Interviewer: The target is large ribosomal subunit protein bL20 from Ralstonia pickettii: MPRVKRGVTARARHKKVISAAKGFRGRRNNVYRIAKQAVMRAGQYAYRDRRNKKRVFRALWIARINAGAREHGLTYSKFMNGLKKASIELDRKVLSDMAIHDKVAFAAIVNQVKANVA

The starting nanobody, numbered sequentially, is: QVQLQESGGGLVQPGGSLRLSCAASGFTSDYYVEYWVRQAPEKGLEWVSTITSSGGRTYYKDSVKGRFTVSRDNAKNTLYLQMNSLKPEDAAQYYCARLDYPYYGVPSKLYRGQGTQVTVSS

Structure prediction before any mutation:
């Protein structure tokens, strides 16, 4: 019977929505609609939190690259500009990991960058 | 004379696999950073994957992680990119690049091959 399929899907969706809206008050005939609105607002905040975490990770990568570049006499801005001029397409995540964990490889990249900045 | 020569490109269906090779010749340094970049039509170069000689480390762009594997056969001086579960967005000209560096004081130098075409279509 289609009722079993419809009941399972609808019940699971309602339970999920109501559970996510924990702590909200509502009249019995409006509980689903109020819970749905609260879940939609929570979803917007979760989206912002994911964007904020991405910004924090990028800031960490930049700080690590800057520290590594300064060990070789370059600021972060000069290092990144030199990467562009040298046509080195490595991203910040990779560069930050090299700066910490593969200092020889990072030094080689900085050496190439210095040749293009000077 | 140093040279990087890519091969292994071709036409493959979505979900298929290809292995790209980049034969390096004429290089005498044991110290390098080798990587793959790709360029789709009318787009800029996009980094894909990296392997380093000094740390043995591999790196991947997030969109290919788990599907692509970069490796190297040191006896053949050849860089590989094993590409599995290929998607239409992976279609591009693939270039290998090598940052060759001496252990002491000599400036590093960047080399890039001519590329090999990867086409993904049903």
């Amino acid at each position: 019977m289609p009722r079993v399929k419809r009941g399972v899907t609808a019940r699971a969706r309602h339970k999920k929505v109501i559970s996510a809206a924990k702590g909200f008050r509502g009249r019995r005939n409006n509980v689903y609609r109020i819970a749905k609105q609260a879940v939609m607002r929570a979803g917007q905040y979760a989206y912002r939190d994911r964007r904020n975490k991405k910004r924090v990770f990028r800031a960490l990568w930049i700080a690590r690259i800057n520290a590594g570049a300064r060990e070789h006499g370059l600021t972060y801005s000069k290092f990144m500009n030199g990467l562009k001029k040298a046509s080195i397409e490595l991203d910040r995540k990779v560069l930050s990991d090299m700066a910490i964990h593969d200092k020889v490889a990072f030094a080689a990249i900085v050496n190439q960058v210095k040749a293009n900045v000077a | 004379q140093v040279q990087l020569q890519e091969s292994g490109g071709g036409l493959v269906q979505p979900g298929g696999s290809l292995r790209l090779s980049c034969a390096a010749s004429g290089f005498t340094s044991d110290y390098y950073v080798e990587y793959w970049v790709r360029q789709a039509p009318e787009k800029g170069l996009e980094w894909v994957s990296t392997i380093t000689s000094s740390g043995g480390r591999t790196y991947y762009k997030d969109s290919v992680k788990g599907r692509f594997t970069v490796s190297r056969d040191n006896a053949k001086n050849t860089l590989y990119l094993q590409m599995n579960s290929l998607k239409p967005e992976d279609a591009a000209q693939y270039y290998c690049a090598r940052l060759d560096y001496p252990y002491y004081g000599v400036p590093s130098k960047l080399y890039r091959g001519q590329g090999t075409q990867v086409t993904v279509s049903s």

Designer: Every structure and binding outcome discussed here is computed rather than measured.

Interviewer: What does P102N/S108P do in the binder's CDR3? P102 has no steady contact, while S108 hydrogen-bonds to the target's N111 and A108 backbone.

Designer: Predicted affinity is lower, so the starting sequence remains the working design. Proline rests against target A108, N111 and Q112, but lacks serine's hydroxyl and backbone NH. The lost hydrogen bonds may matter in this setting, though position 102 changes too.

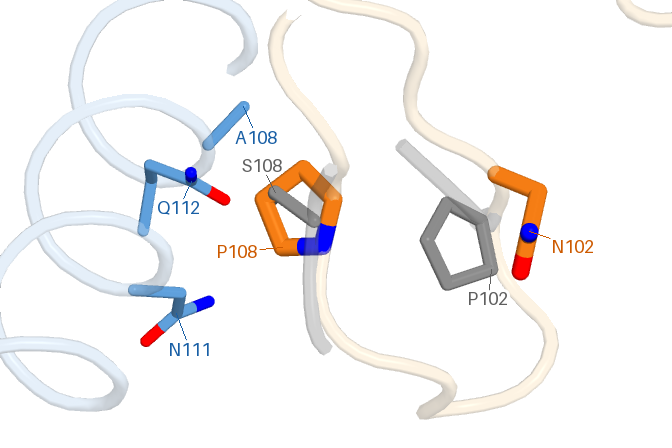
S108P and P102N are shown with target A108, N111 and Q112, with old side chains gray, new ones orange and target residues blue. Here and below, any dashes link polar atoms that lie close in one sampled model; a bond that most other predictions lack is treated as absent in the text.

Interviewer: And V33I/V106Y? V33 in CDR1 touches target A105, and V106 in CDR3 grazes target N111.

Designer: Predicted binding is essentially unchanged, and neither is kept. The longer isoleucine also reaches target I109, and Y106's backbone bonds to target N111. Binder S54 and S108 lose hydrogen bonding, perhaps cancelling those gains.

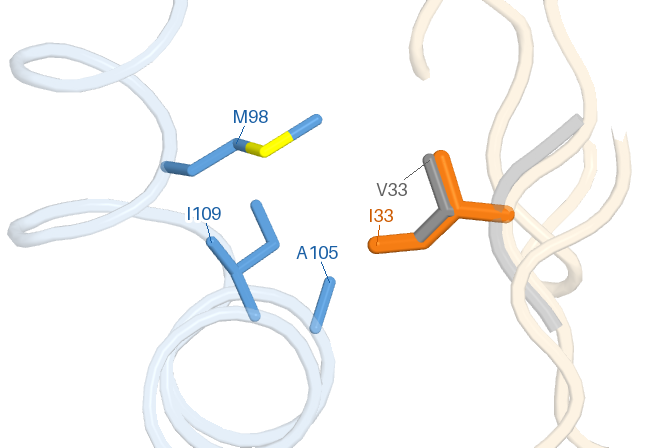
V33I is shown with target M98, A105 and I109.

Interviewer: What about P107L/L110Y in CDR3? P107 brushes target N111, and L110 skims target A86, S87, I88 and Q112.

Designer: This variant is far less likely to bind, by the model, and is dropped. It cannot be placed reliably on the target, so contacts offer no explanation. Removing a rigid proline while adding bulk nearby might disturb the loop.

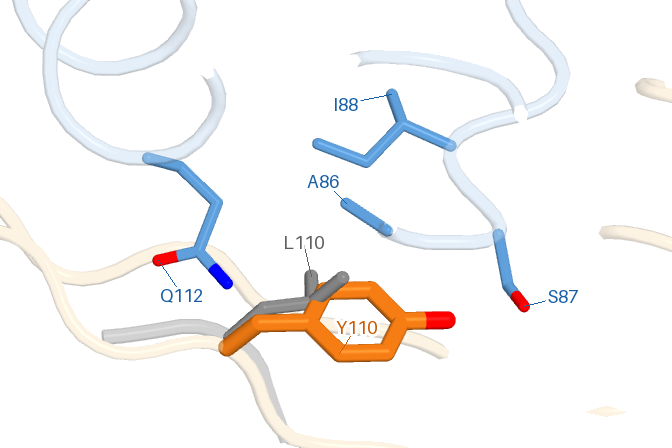
L110Y is shown near target A86, S87, I88 and Q112, with the old binder laid onto the new pose.

Interviewer: How does P102N/Y103E/S108P fare? Of these binder residues, only S108 has steady contacts, with target A108, N111 and Q112.

Designer: Predicted affinity is higher, and this becomes the working design. P108 lies against those same residues, and the backbone of binder G105 now bonds to target N111. Only Y103E separates this from the first variant, so glutamate makes the difference in this combination. It merely grazes target V104, suggesting an indirect effect, perhaps on loop shape.

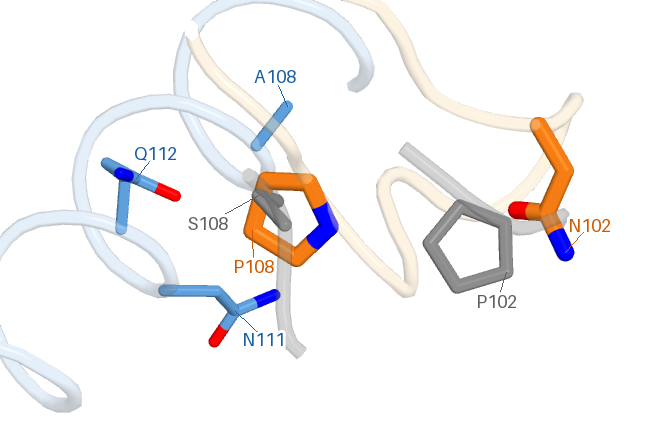
S108P and P102N appear with target A108, N111 and Q112.

Interviewer: What happens with V33I/P107N? Binder V33 now touches target M98, and P107 has no lasting contact.

Designer: The variant is expected to be a stronger binder, and both substitutions carry forward. I33 spans target M98, A105 and I109, while binder G105 gains a backbone bond to target A108. N107 finds no steady partner. Isoleucine plausibly fills that hydrophobic patch better, but it brought no net gain alongside V106Y, so it cannot take sole credit.

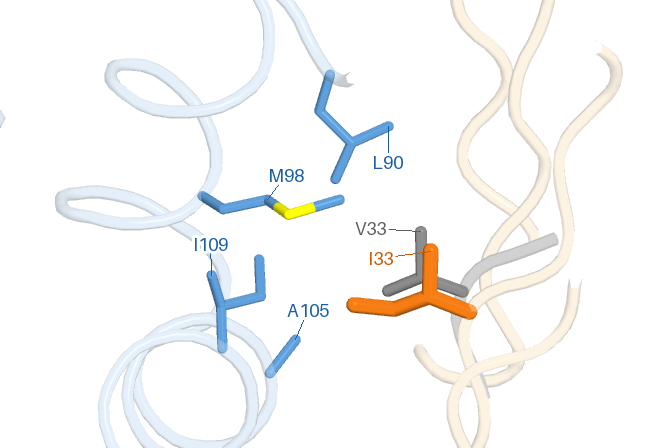
V33I is drawn with target L90, M98, A105 and I109.

Interviewer: And D30E/K109R? D30 in CDR1 has no steady partner, and K109 in CDR3 just reaches target Q112.

Designer: The pair is predicted to be tolerated, without benefit, so the working design stays. Both substitutions preserve charge and remain peripheral, which may explain that. Elsewhere, binder Y35 loses its contacts with target E89 and L90, while binder Y59 picks up target M98.

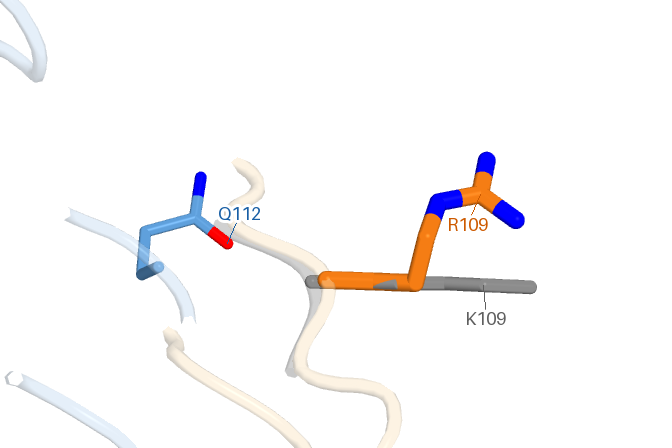
K109R is shown beside target Q112.

Interviewer: What about Y101F/Y104W in CDR3? Y101 lies against target V104, A105 and A108, while binder Y104 brushes target V104 and A107.

Designer: Predicted binding is reduced, and both tyrosines stay. The new rings touch the same residues, so the contacts don't explain it. Either the missing hydroxyl at 101 or the larger ring at 104 could be responsible.

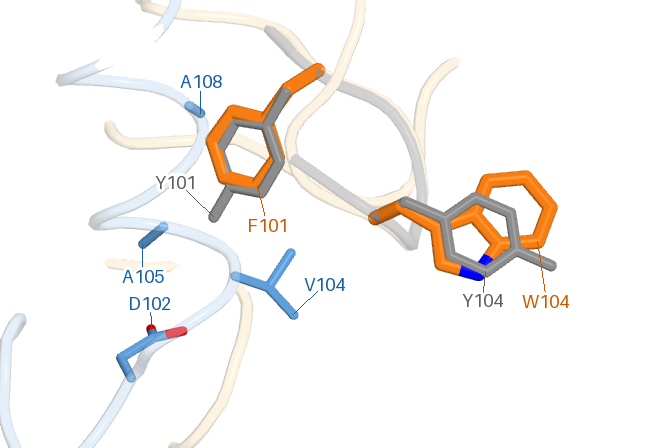
Y101F and Y104W appear with target D102, V104, A105 and A108.

Interviewer: How about T28L/T58I/V106Y, one in each CDR? Neither threonine holds a steady contact, and V106 grazes target N111.

Designer: Predicted affinity is slightly higher, and all three join the working design. L28 and I58 make no lasting contact, Y106 still only grazes target N111, and binder G105 loses its bond to target A108. Nothing in the contacts accounts for this small gain.

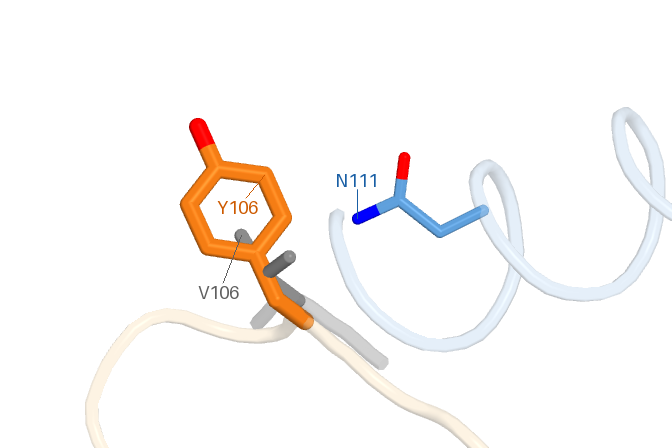
V106Y is shown beside target N111.

Interviewer: What does the double reversion E103Y/P108S do? Binder E103 skims target V104, and P108 rests on target N111 and Q112.

Designer: It leaves predicted binding about unchanged and is not adopted. Y103 stays marginal, while serine hydrogen-bonds to target A108 and Q112. Glutamate is evidently not essential, and its earlier benefit may depend on having proline at 108.

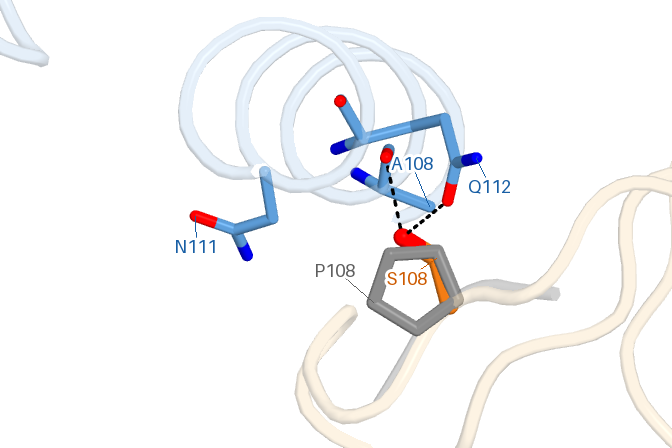
P108S is drawn with target A108, N111 and Q112.

Interviewer: And I33W/E103M/P108V? I33 sits against target M98, A105 and I109, E103 skims target V104, and P108 meets target N111 and Q112.

Designer: That is predicted to be severely damaging, so it is discarded. W33 touches target V94 instead of I109, M103 stays marginal, and V108 trades target N111 for A108. Binder Y35 loses target L90, and framework V37 and L45 lose target E89. Bulky tryptophan may pry this face away, although no variant isolates it.

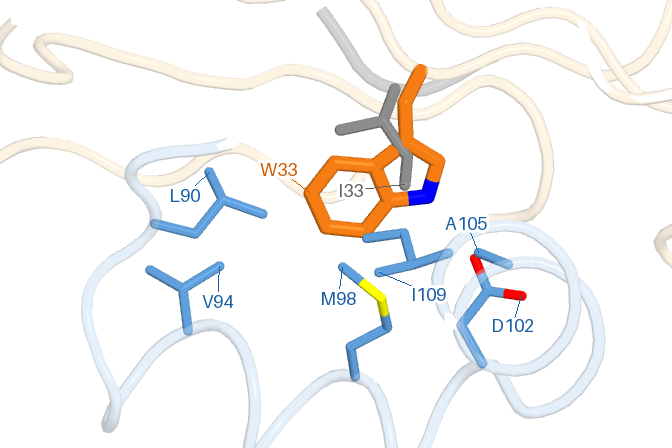
I33W appears among target L90, V94, M98, D102, A105 and I109.

Interviewer: What about S54R/N102P/P108S? S54 in CDR2 hydrogen-bonds to target D102, binder N102 brushes target V104, and P108 touches target N111 and Q112.

Designer: A weaker binder is expected, and the working design stands. R54 forms a salt bridge with target D102, P102 remains peripheral, and S108 bonds to the target's A108 backbone but gives up N111 and Q112. That loss may contribute; in any case, a new salt bridge does not guarantee a gain.

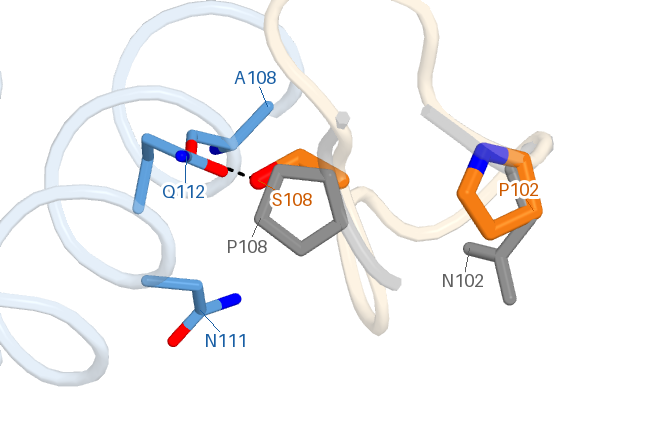
P108S and N102P are shown with target A108, N111 and Q112.

Interviewer: How does T52N/Y59N in CDR2 fare? T52 lightly touches target M98 and D102, while Y59 lies on target V94 and hydrogen-bonds to target D97.

Designer: By the model, it is less likely to bind, so neither is kept. The nanobody sits differently, with N52 lacking steady contacts and N59 meeting target E89 and L90. Asparagine is probably too small to replace the tyrosine ring against the helix, though T52N may contribute.

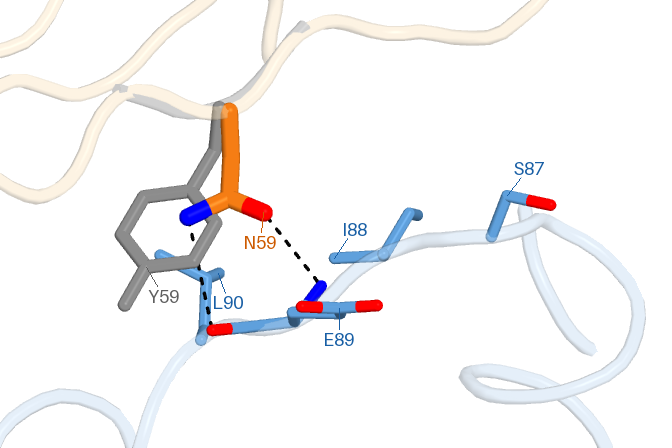
Y59N is shown near target S87, I88, E89 and L90, with the old binder laid onto the new pose.

Interviewer: And Y101I/N102V? Binder Y101 covers target V104, A105 and A108, and N102 grazes that same valine.

Designer: Predicted affinity is lower, and the variant is set aside. I101 keeps target A105 and A108 but misses V104, and binder V102 has no steady contact. Binder Y31 replaces S54 in bonding to target D102. Both variants that remove Y101 fare worse, suggesting tyrosine suits this spot, although each carries another substitution.

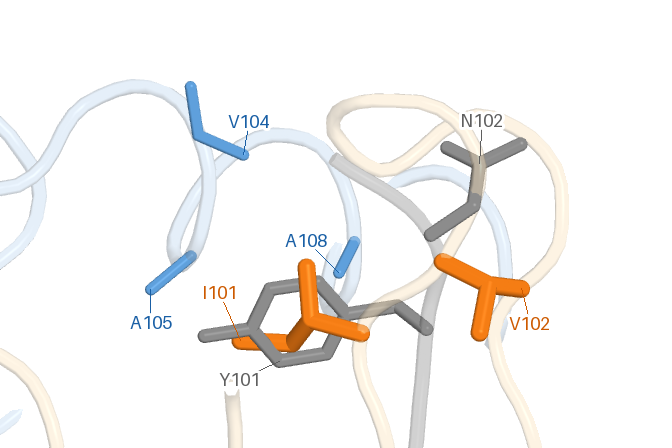
Y101I and N102V appear with target V104, A105 and A108.

Interviewer: What happens with Y35M/Y104W/P108T? Y35 in CDR1 bonds to target E89 and touches L90, binder Y104 skims target V104 and A107, and P108 meets target N111 and Q112.

Designer: Together they are predicted to be tolerated, but are not carried forward. M35 keeps only target L90, and binder V37 and R112 also lose target E89. T108 gains a hydrogen bond to target Q112, possibly compensating. W104 stays marginal, and its presence here hints that Y101F caused the earlier decline.

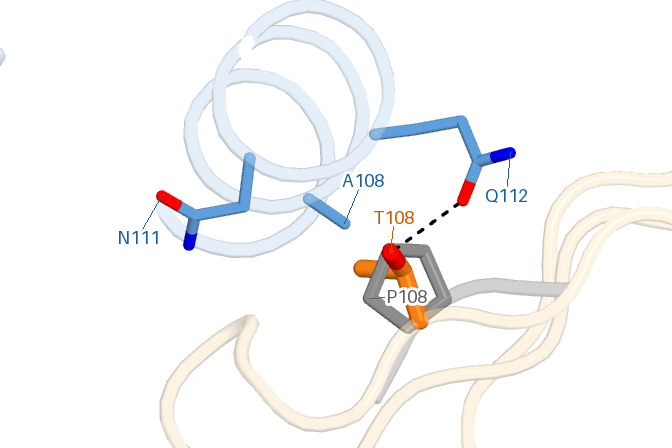
P108T is drawn with target A108, N111 and Q112.

Interviewer: What about N102D/K109R? These binder residues lightly touch target V104 and Q112, respectively.

Designer: Predicted binding is about unchanged, so the working design stays. The pose differs, and neither new residue holds a steady contact. The contacts don't explain why a different placement fares similarly.

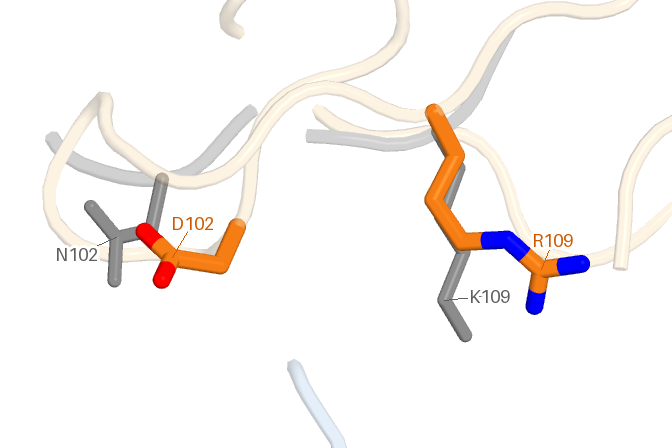
N102D and K109R are shown with the old binder laid onto the new pose and no target residue close enough to draw.

Interviewer: Which design comes out best overall?

Designer: The one carrying T28L/V33I/T58I/P102N/Y103E/V106Y/P107N/S108P. Its predicted affinity is far higher than the starting nanobody's, with moderate confidence in the modelled interface: QVQLQESGGGLVQPGGSLRLSCAASGFLSDYYIEYWVRQAPEKGLEWVSTITSSGGRIYYKDSVKGRFTVSRDNAKNTLYLQMNSLKPEDAAQYYCARLDYNEYGYNPKLYRGQGTQVTVSS

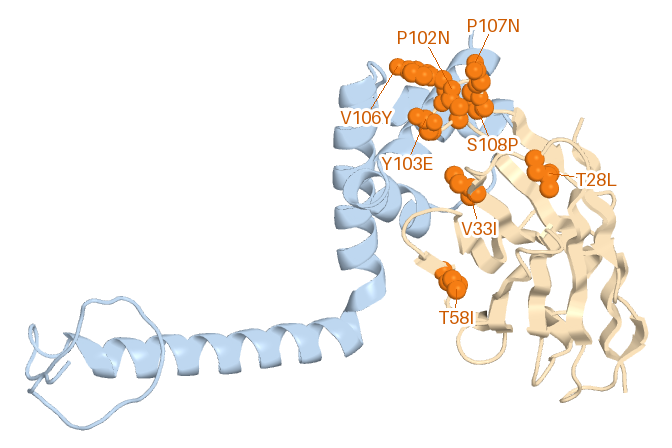
The whole final complex shows the target in pale blue, the binder in pale orange and side chains that differ from the start as orange spheres.

Interviewer: So what does this target want from a binder?

Designer: The predictions favor hydrophobic cover for its helices: a medium-sized side chain like I33 against target M98, A105 and I109, leucine at 99 against target A108 and I109, and tyrosines at 59 and 101 over target V94 and V104, respectively. Framework W47 covers target L90 and V94.

Around that core, they favor polar partners. Binder Y35 and R112 meet target E89, binder S54 meets target D102, and binder R57 and D62 form salt bridges with target D97 and K93. In CDR3, the G105 backbone and P108 engage target N111, and position 108 accepts proline, serine or threonine depending on the accompanying substitutions.

They argue against great bulk at binder position 33, replacing Y59 or Y101, and the P107L/L110Y pair, though each warning comes from substitutions made in combination.